The target was a SnoaL-like domain-containing protein. The site lay mostly along helices near its N-terminus, bordered by loops and strands, and the binder was a helical miniprotein of 64 residues.

Target sequence: MSKTSPEQNKALVLAAFDTLFNKRDYAAAERFWSDKYIQHSAHIEPGRDGLFNLIRSIPDSLRYEHGPILAEGDYVIVHGRFSGHGRPAAWIAADIVRIENGKLAEHWDVLQDEANQAESKSGLPMFGDRFPA

Starting binder: DDDDFADRFWELAKEFVRYGEDDPESARRFYRFLYGEDAEVTDETLARFLSSDLFRSFRRLLRQ

Backbone model:
Amino acid sequence: MSKTSPEQNKALVLAAFDTLFNKRDYAAAERFWSDKYIQHSAHIEPGRDGLFNLIRSIPDSLRYEHGPILAEGDYVIVHGRFSGHGRPAAWIAADIVRIENGKLAEHWDVLQDEANQAESKSGLPMFGDRFPA
Amino acid sequence: DDDDFADRFWELAKEFVRYGEDDPESARRFYRFLYGEDAEVTDETLARFLSSDLFRSFRRLLRQ
């Protein structure tokens, strides 16, 4: 059993997310996810198949952008933005992933609809340095 | 071998970051590792890969 470092784990998650969400290359993406993958998100069906089937159902315009990414031990947390998914507001995400045997093994998330400038009480964007149009 | 995936990924990711701008073969090896050994890697594909958000992210991660 190979123990991956937090630095490796961050790189694995970023490549996995890009391959699945942006490239939509399911065969390539499958290599990153454990065949025993455990999903905790309330909007995703169980297993690797549940995640991949959800993504197949979303428009080809889907885009994922990552912001800060942190890792400690076997866990990675990444701030991100999903857009082009067929809804008026992008989703701002915090995704938590546990790595096991060099694969994405377990996932939790929180999602929030992105606020525009008129909706923002802080006056600062939820993601990046610009409000959505 | 699945046990070697993460180690090979990491090896190629580091080569990509270190040499990708000066040695296009390091970038081609990583691209094919990610997307398949028979993936077509034209000069345009490689240029987009080297200018990609993924490459920029890996540069930041691997040089920190």

Every structure and change in binding described here was computed, not measured.

In the starting model, the binder's first helix set Phe5, Phe9 and Trp10 against the target. Its second helix contributed Phe33, Leu34 and Tyr35, and its fourth Leu54, Ser57, Phe58 and Leu61. Each trial began from the best design so far, and mutations were kept only if they improved on it.

The first trial combined W10F and R60E, and scoring suggested much poorer binding. Trp10 had covered target Glu7, Gln8 and Ala11, whereas the smaller ring met Thr4, Gln8 and Leu12. Glu60 gave up the arginine's faint contact with target His66.

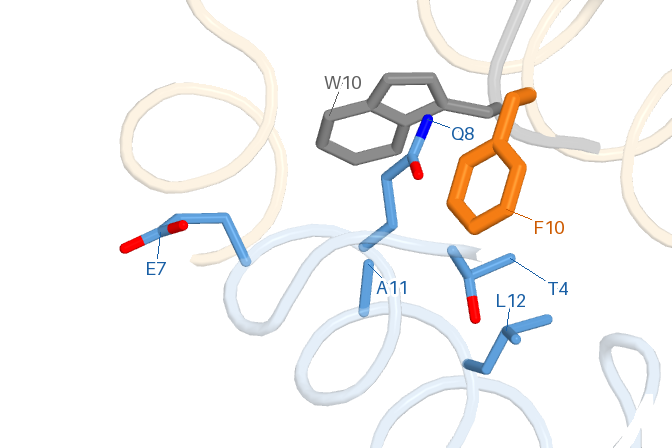
W10F beside target Thr4, Glu7, Gln8, Ala11 and Leu12, with the old side chain gray, the new one orange and target residues blue. Dashes in these pictures mark polar contacts in a single prediction; a bond that most other predictions lack is treated as absent in the text.

The F9I, F33W and F58M variant lost a great deal of predicted affinity and could not be placed reliably on the target. Phe9 had spanned target Ala11, Leu12, Ala15 and Phe32, a nonpolar patch that isoleucine may be too small to cover, though the other mutations could also have mattered.

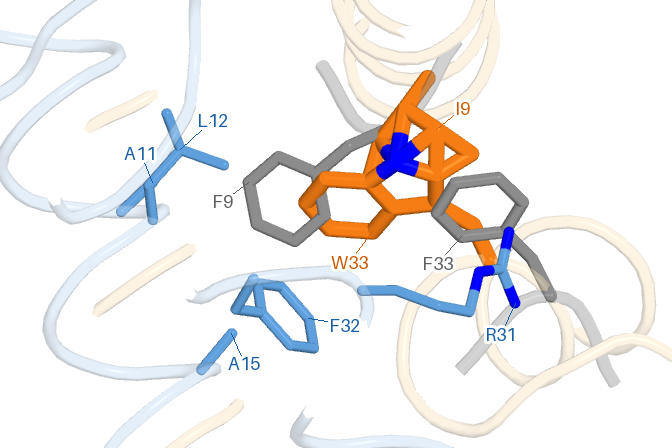
F9I and F33W with target Ala11, Leu12, Ala15, Arg31 and Phe32.

The sequence containing Y31I and L34M was predicted to bind more loosely. Binder position 31 had no lasting target contact either way, and Met34 met target Phe32 as leucine had, so the contacts left this loss unexplained.

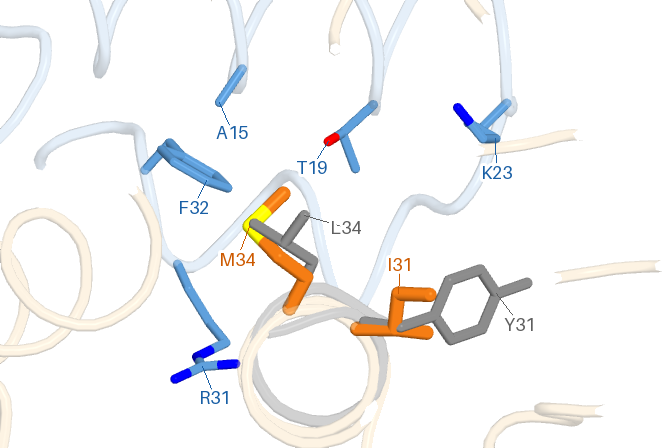
L34M and Y31I with target Ala15, Thr19, Lys23, Arg31 and Phe32.

Following Y35T and L54F, modelled binding was much weaker. Phe54 reached beyond target Leu14 to Ala15 and Asp18, but the short Thr35 lost the tyrosine's contact with target Lys23, and binder Leu34 left target Phe32. The second helix's losses may have outweighed the added coverage.

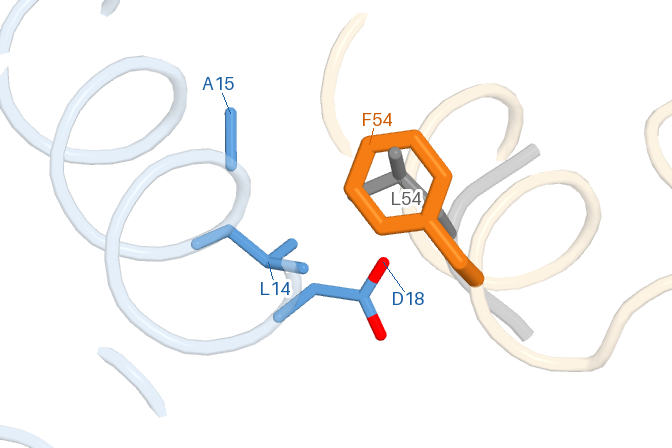
L54F with target Leu14, Ala15 and Asp18.

The binder with D2F, L34A and R60Y fell far below the best design so far in predicted binding, and no dependable complex emerged. Phenylalanine could not replace Asp2's salt bridge to target Lys103, and alanine probably lacked Leu34's reach toward target Phe32.

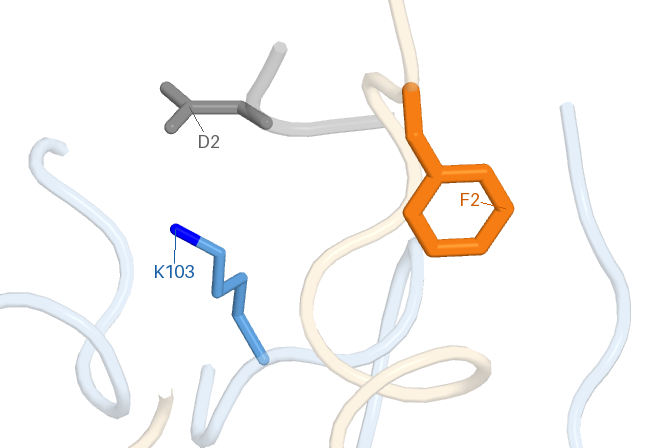
D2F near target Lys103, with the variant overlaid on the earlier design's pose.

Scoring Y31Q, F33H and S57A suggested much poorer binding. His33 preserved the backbone hydrogen bond to target Arg31, and position 31 stayed out of contact. Without a hydroxyl, however, Ala57 lost the serine's hydrogen bond to target His66. Binder Phe5 also slipped off target Lys103, and either loss might have contributed.

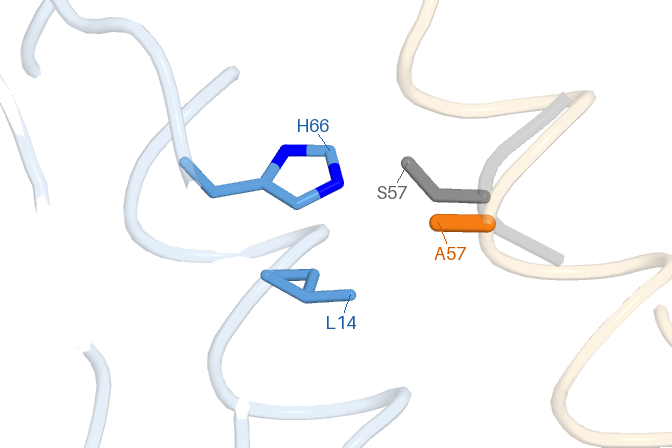
S57A with target Leu14 and His66.

The F5K and A6Q variant suffered a large drop in predicted affinity, and its position was uncertain. Phe5 had nestled among target Arg31, Phe32 and Lys103, where lysine would face two like charges. Glutamine may also have crowded the spot where Ala6 met target Gly102.

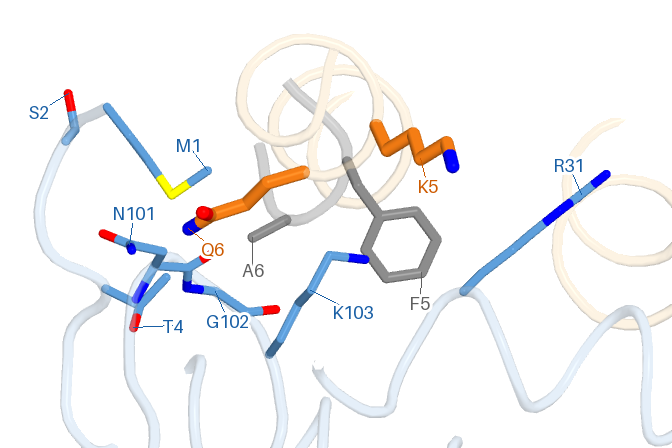
A6Q and F5K with target residues including Arg31, Gly102 and Lys103.

The sequence containing Y35Q and F58M bound far more loosely in the prediction, which offered no trustworthy arrangement. Rings that had rested on target Lys23 and Ala11 both became flexible chains, perhaps leaving a less well-defined binding surface.

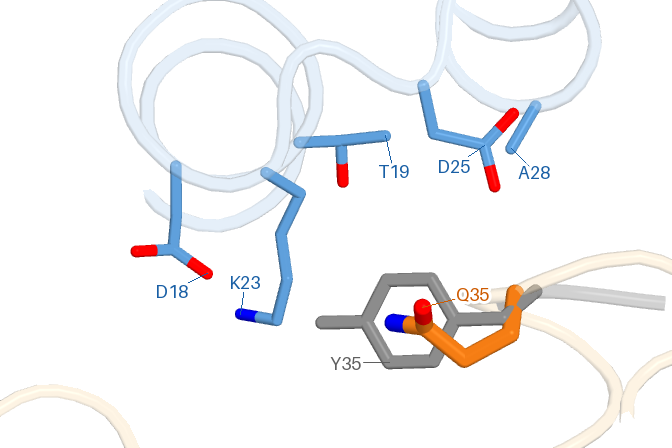
Y35Q with target Asp18, Thr19, Lys23, Asp25 and Ala28.

Following F5I and L34M, the binder was expected to bind much more weakly. Ile5 retained target Arg31 but lost Phe32 and Lys103, while Met34 moved from target Phe32 to Ala15. Binder Asp2 lost its salt bridge too, suggesting that this whole corner of the interface had loosened.

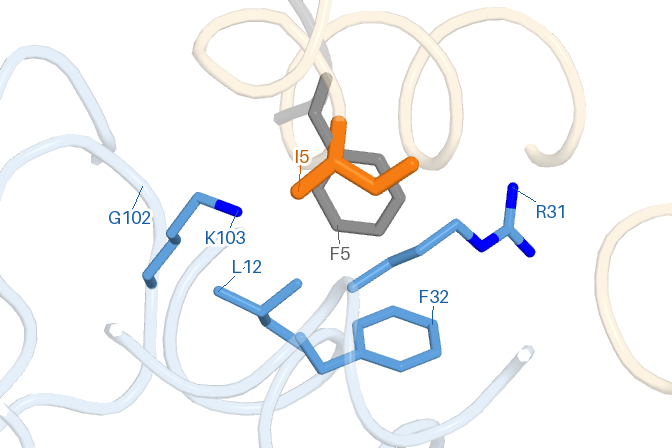
F5I with target Leu12, Arg31, Phe32, Gly102 and Lys103.

The binder with D3G, F5L and L54A was computed to trail the best design so far by a wide margin, with no convincing placement. Asp3 had held no stable contact, so the likelier costs were removing the Phe5 ring and shortening Leu54, which had leaned on target Leu14.

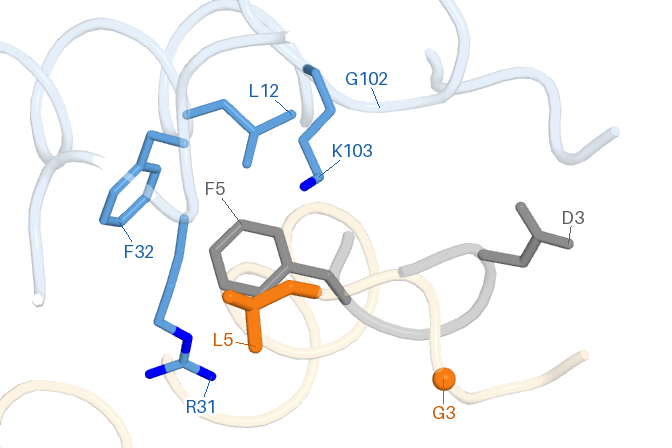
F5L and D3G overlaid on the earlier design's pose, with target Leu12, Arg31, Phe32, Gly102 and Lys103.

Scoring F9E and Y35V pointed to far poorer binding and left the complex unresolved. Glutamate would bring a charge into the nonpolar patch around target Leu12 and Phe32, where shedding its water would be costly. Valine probably also fell short of target Lys23.

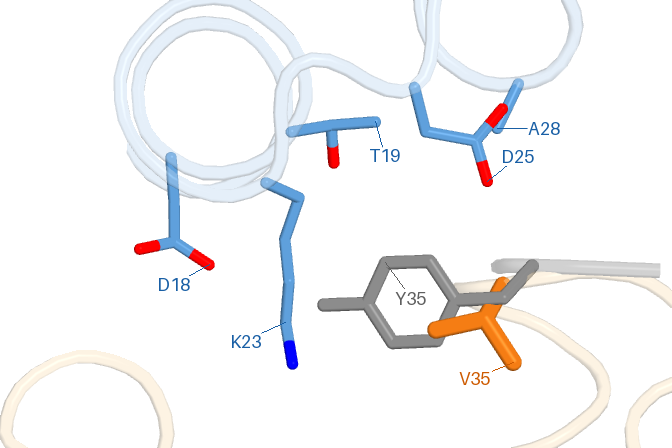
Y35V overlaid on the earlier design's pose, with target Asp18, Thr19, Lys23, Asp25 and Ala28.

The F5L, D7E and R60L variant lost much of its predicted affinity and lacked a reliable binding geometry. Asp7 and Arg60 had only grazed the target, so suspicion again fell on losing the binder's Phe5, although no trial changed it alone.

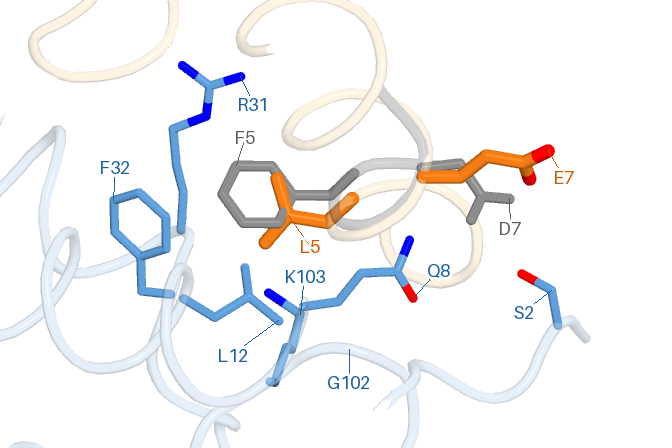
F5L and D7E with target residues including Gln8, Arg31, Phe32 and Lys103.

The sequence containing A39L and F58L was predicted to bind more tightly, and both mutations were carried forward. Leu58 sat against target Ala11 as phenylalanine had, while binder Leu54 gained target Ala15. The smaller side chain may have let the fourth helix settle better, though Leu39, in a loop without target contact, could have helped indirectly.

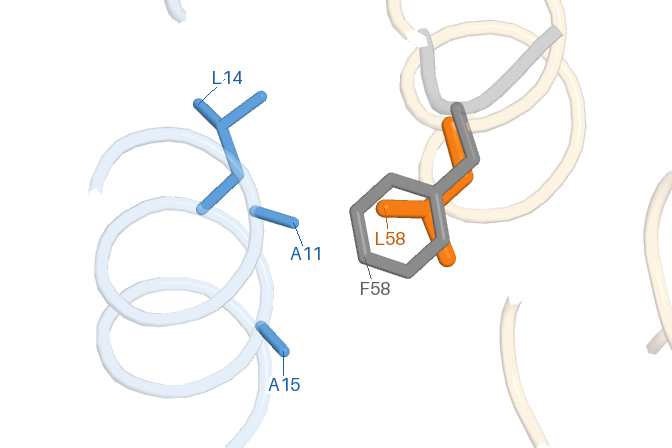
F58L with target Ala11, Leu14 and Ala15.

Following D3Y and L58Q, predicted binding weakened. Tyr3 gathered contacts with target Met1, Lys3 and Asn101, hydrogen bonding to the last, and Gln58 added a hydrogen bond to the backbone of target Ala11. These gains may not have repaid the cost of burying a polar amide where leucine had been.

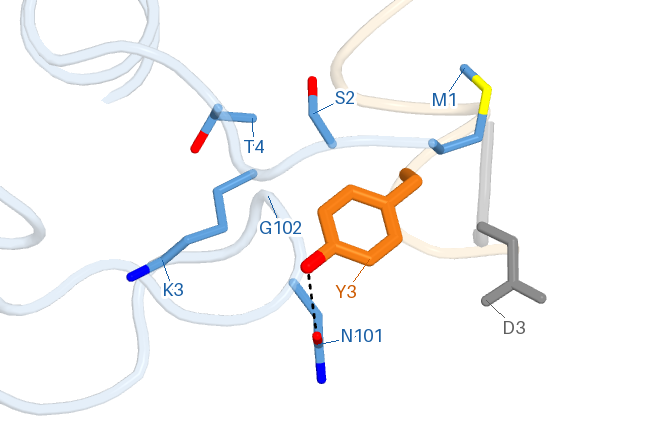
D3Y with target residues including Met1, Lys3 and Asn101.

The binder with D2E, W10I and Y35F roughly matched the best design so far in predicted binding and was not kept. Glu2 switched the salt bridge from target Lys103 to Arg31, and Ile10 held only target Gln8. Phe35 retained target Lys23 and added Ala28, hinting that the tyrosine's ring mattered more than its hydroxyl.

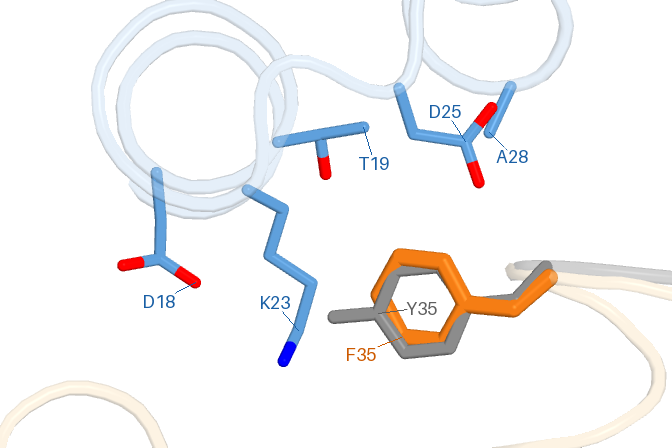
Y35F with target Asp18, Thr19, Lys23, Asp25 and Ala28.

Scoring W10F, L39A and L58F suggested much poorer binding. This trial undid both accepted mutations, while Phe10 exchanged target Glu7 and Ala11 for Leu12. As in the first trial, binder Phe5 lost target Lys103, so phenylalanine at position 10 may have nudged the first helix out of place.

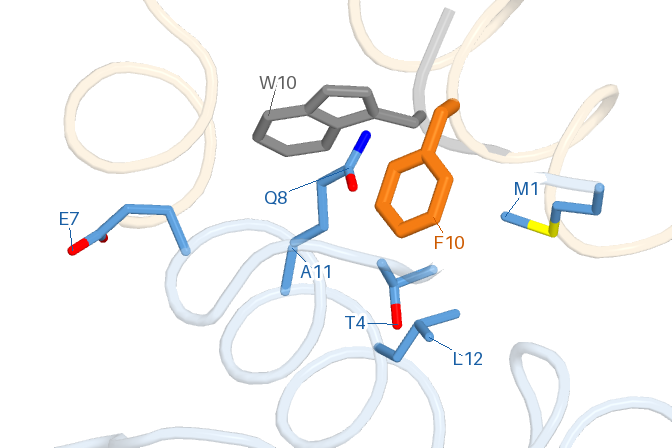
W10F with target Met1, Thr4, Glu7, Gln8, Ala11 and Leu12.

The L46V and R60E variant gained predicted affinity and became the best design so far. Neither Val46, in the third helix, nor Glu60, in the fourth, consistently touched the target, so the contacts did not explain the gain. R60E's presence here made W10F the likelier culprit in the first trial.

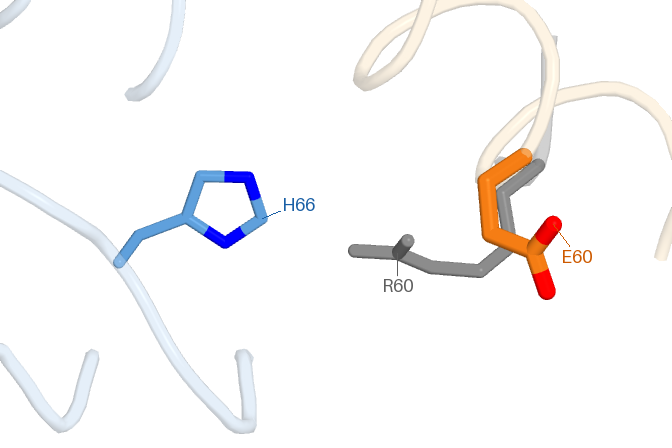
R60E with target His66.

The sequence containing W10V, L61V and R63L bound more tightly in the model, and all three mutations were kept. Val10 touched only target Gln8, Val61 preserved the contacts with target Lys10 and Ala11, and position 63 remained off the interface. Binder Phe33 now rested against target Arg31, and binder Leu62 against target Ala11. Trimming side chains may have let these other residues approach.

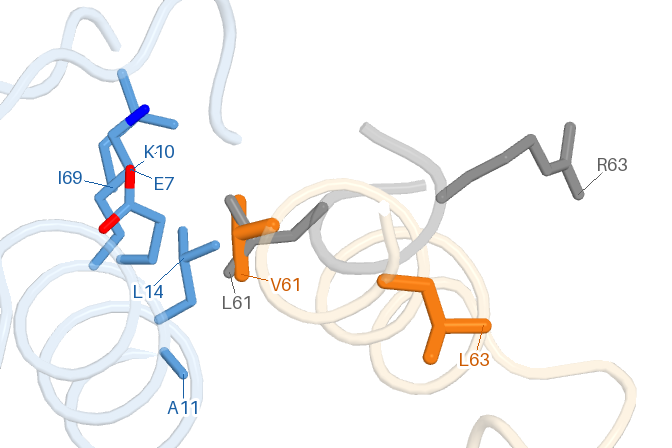
L61V and R63L with target Glu7, Lys10, Ala11, Leu14 and Ile69.

Following D7N, L34A and L54P, computed binding was much weaker. Asn7 lost only a glancing contact, but Ala34 no longer reached target Phe32, and Pro54 gave up the leucine's packing against target Ala15 and Asp18. Proline may also have distorted the fourth helix.

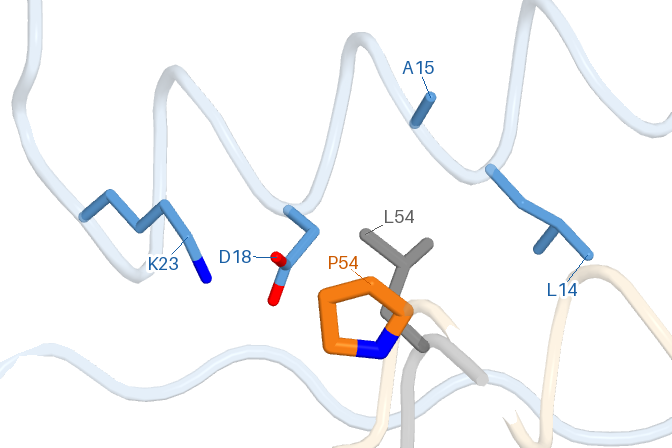
L54P with target Leu14, Ala15, Asp18 and Lys23.

The best design overall carried W10V, A39L, L46V, F58L, R60E, L61V and R63L. It was predicted to bind far better than the starting binder, with a confidently modelled interface.

Final binder: DDDDFADRFVELAKEFVRYGEDDPESARRFYRFLYGEDLEVTDETVARFLSSDLFRSLREVLLQ

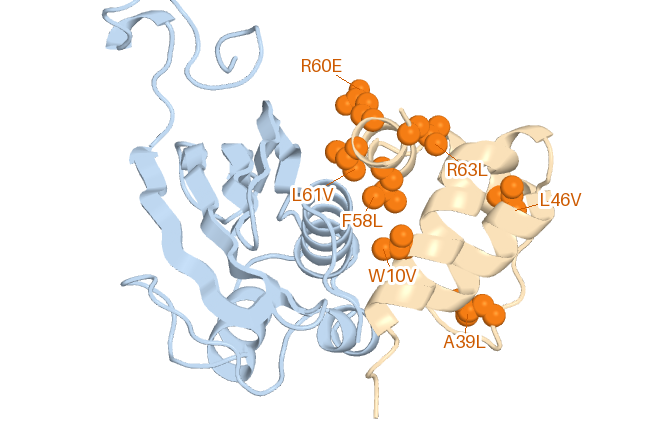
The final complex, with the target pale blue, the binder pale orange and side chains that differ from the start as orange spheres.

For this target, the predictions favored a largely nonpolar binder face built around two aromatic residues: Phe5 among target Arg31, Phe32 and Lys103, and Phe9 over target Ala11, Leu12, Ala15 and Phe32. They also favored Leu34 against target Phe32, a ring at position 35 beside target Lys23, and Leu54 near target Ala15 and Asp18. At the edges, the best designs retained an acidic residue at position 2 for target Arg31 or Lys103, a backbone hydrogen bond from position 33 to target Arg31, and Ser57 for target His66.

Along target Gln8, Lys10 and Ala11, the predictions leaned toward modest aliphatic side chains, namely the binder's Val10, Leu58, Val61 and Leu62. They argued against replacing the rings at binder positions 5 and 9, shrinking 34 or 54, and placing phenylalanine at 10 or glutamine at 58. Because every trial changed several residues together, each of these preferences remains an inference.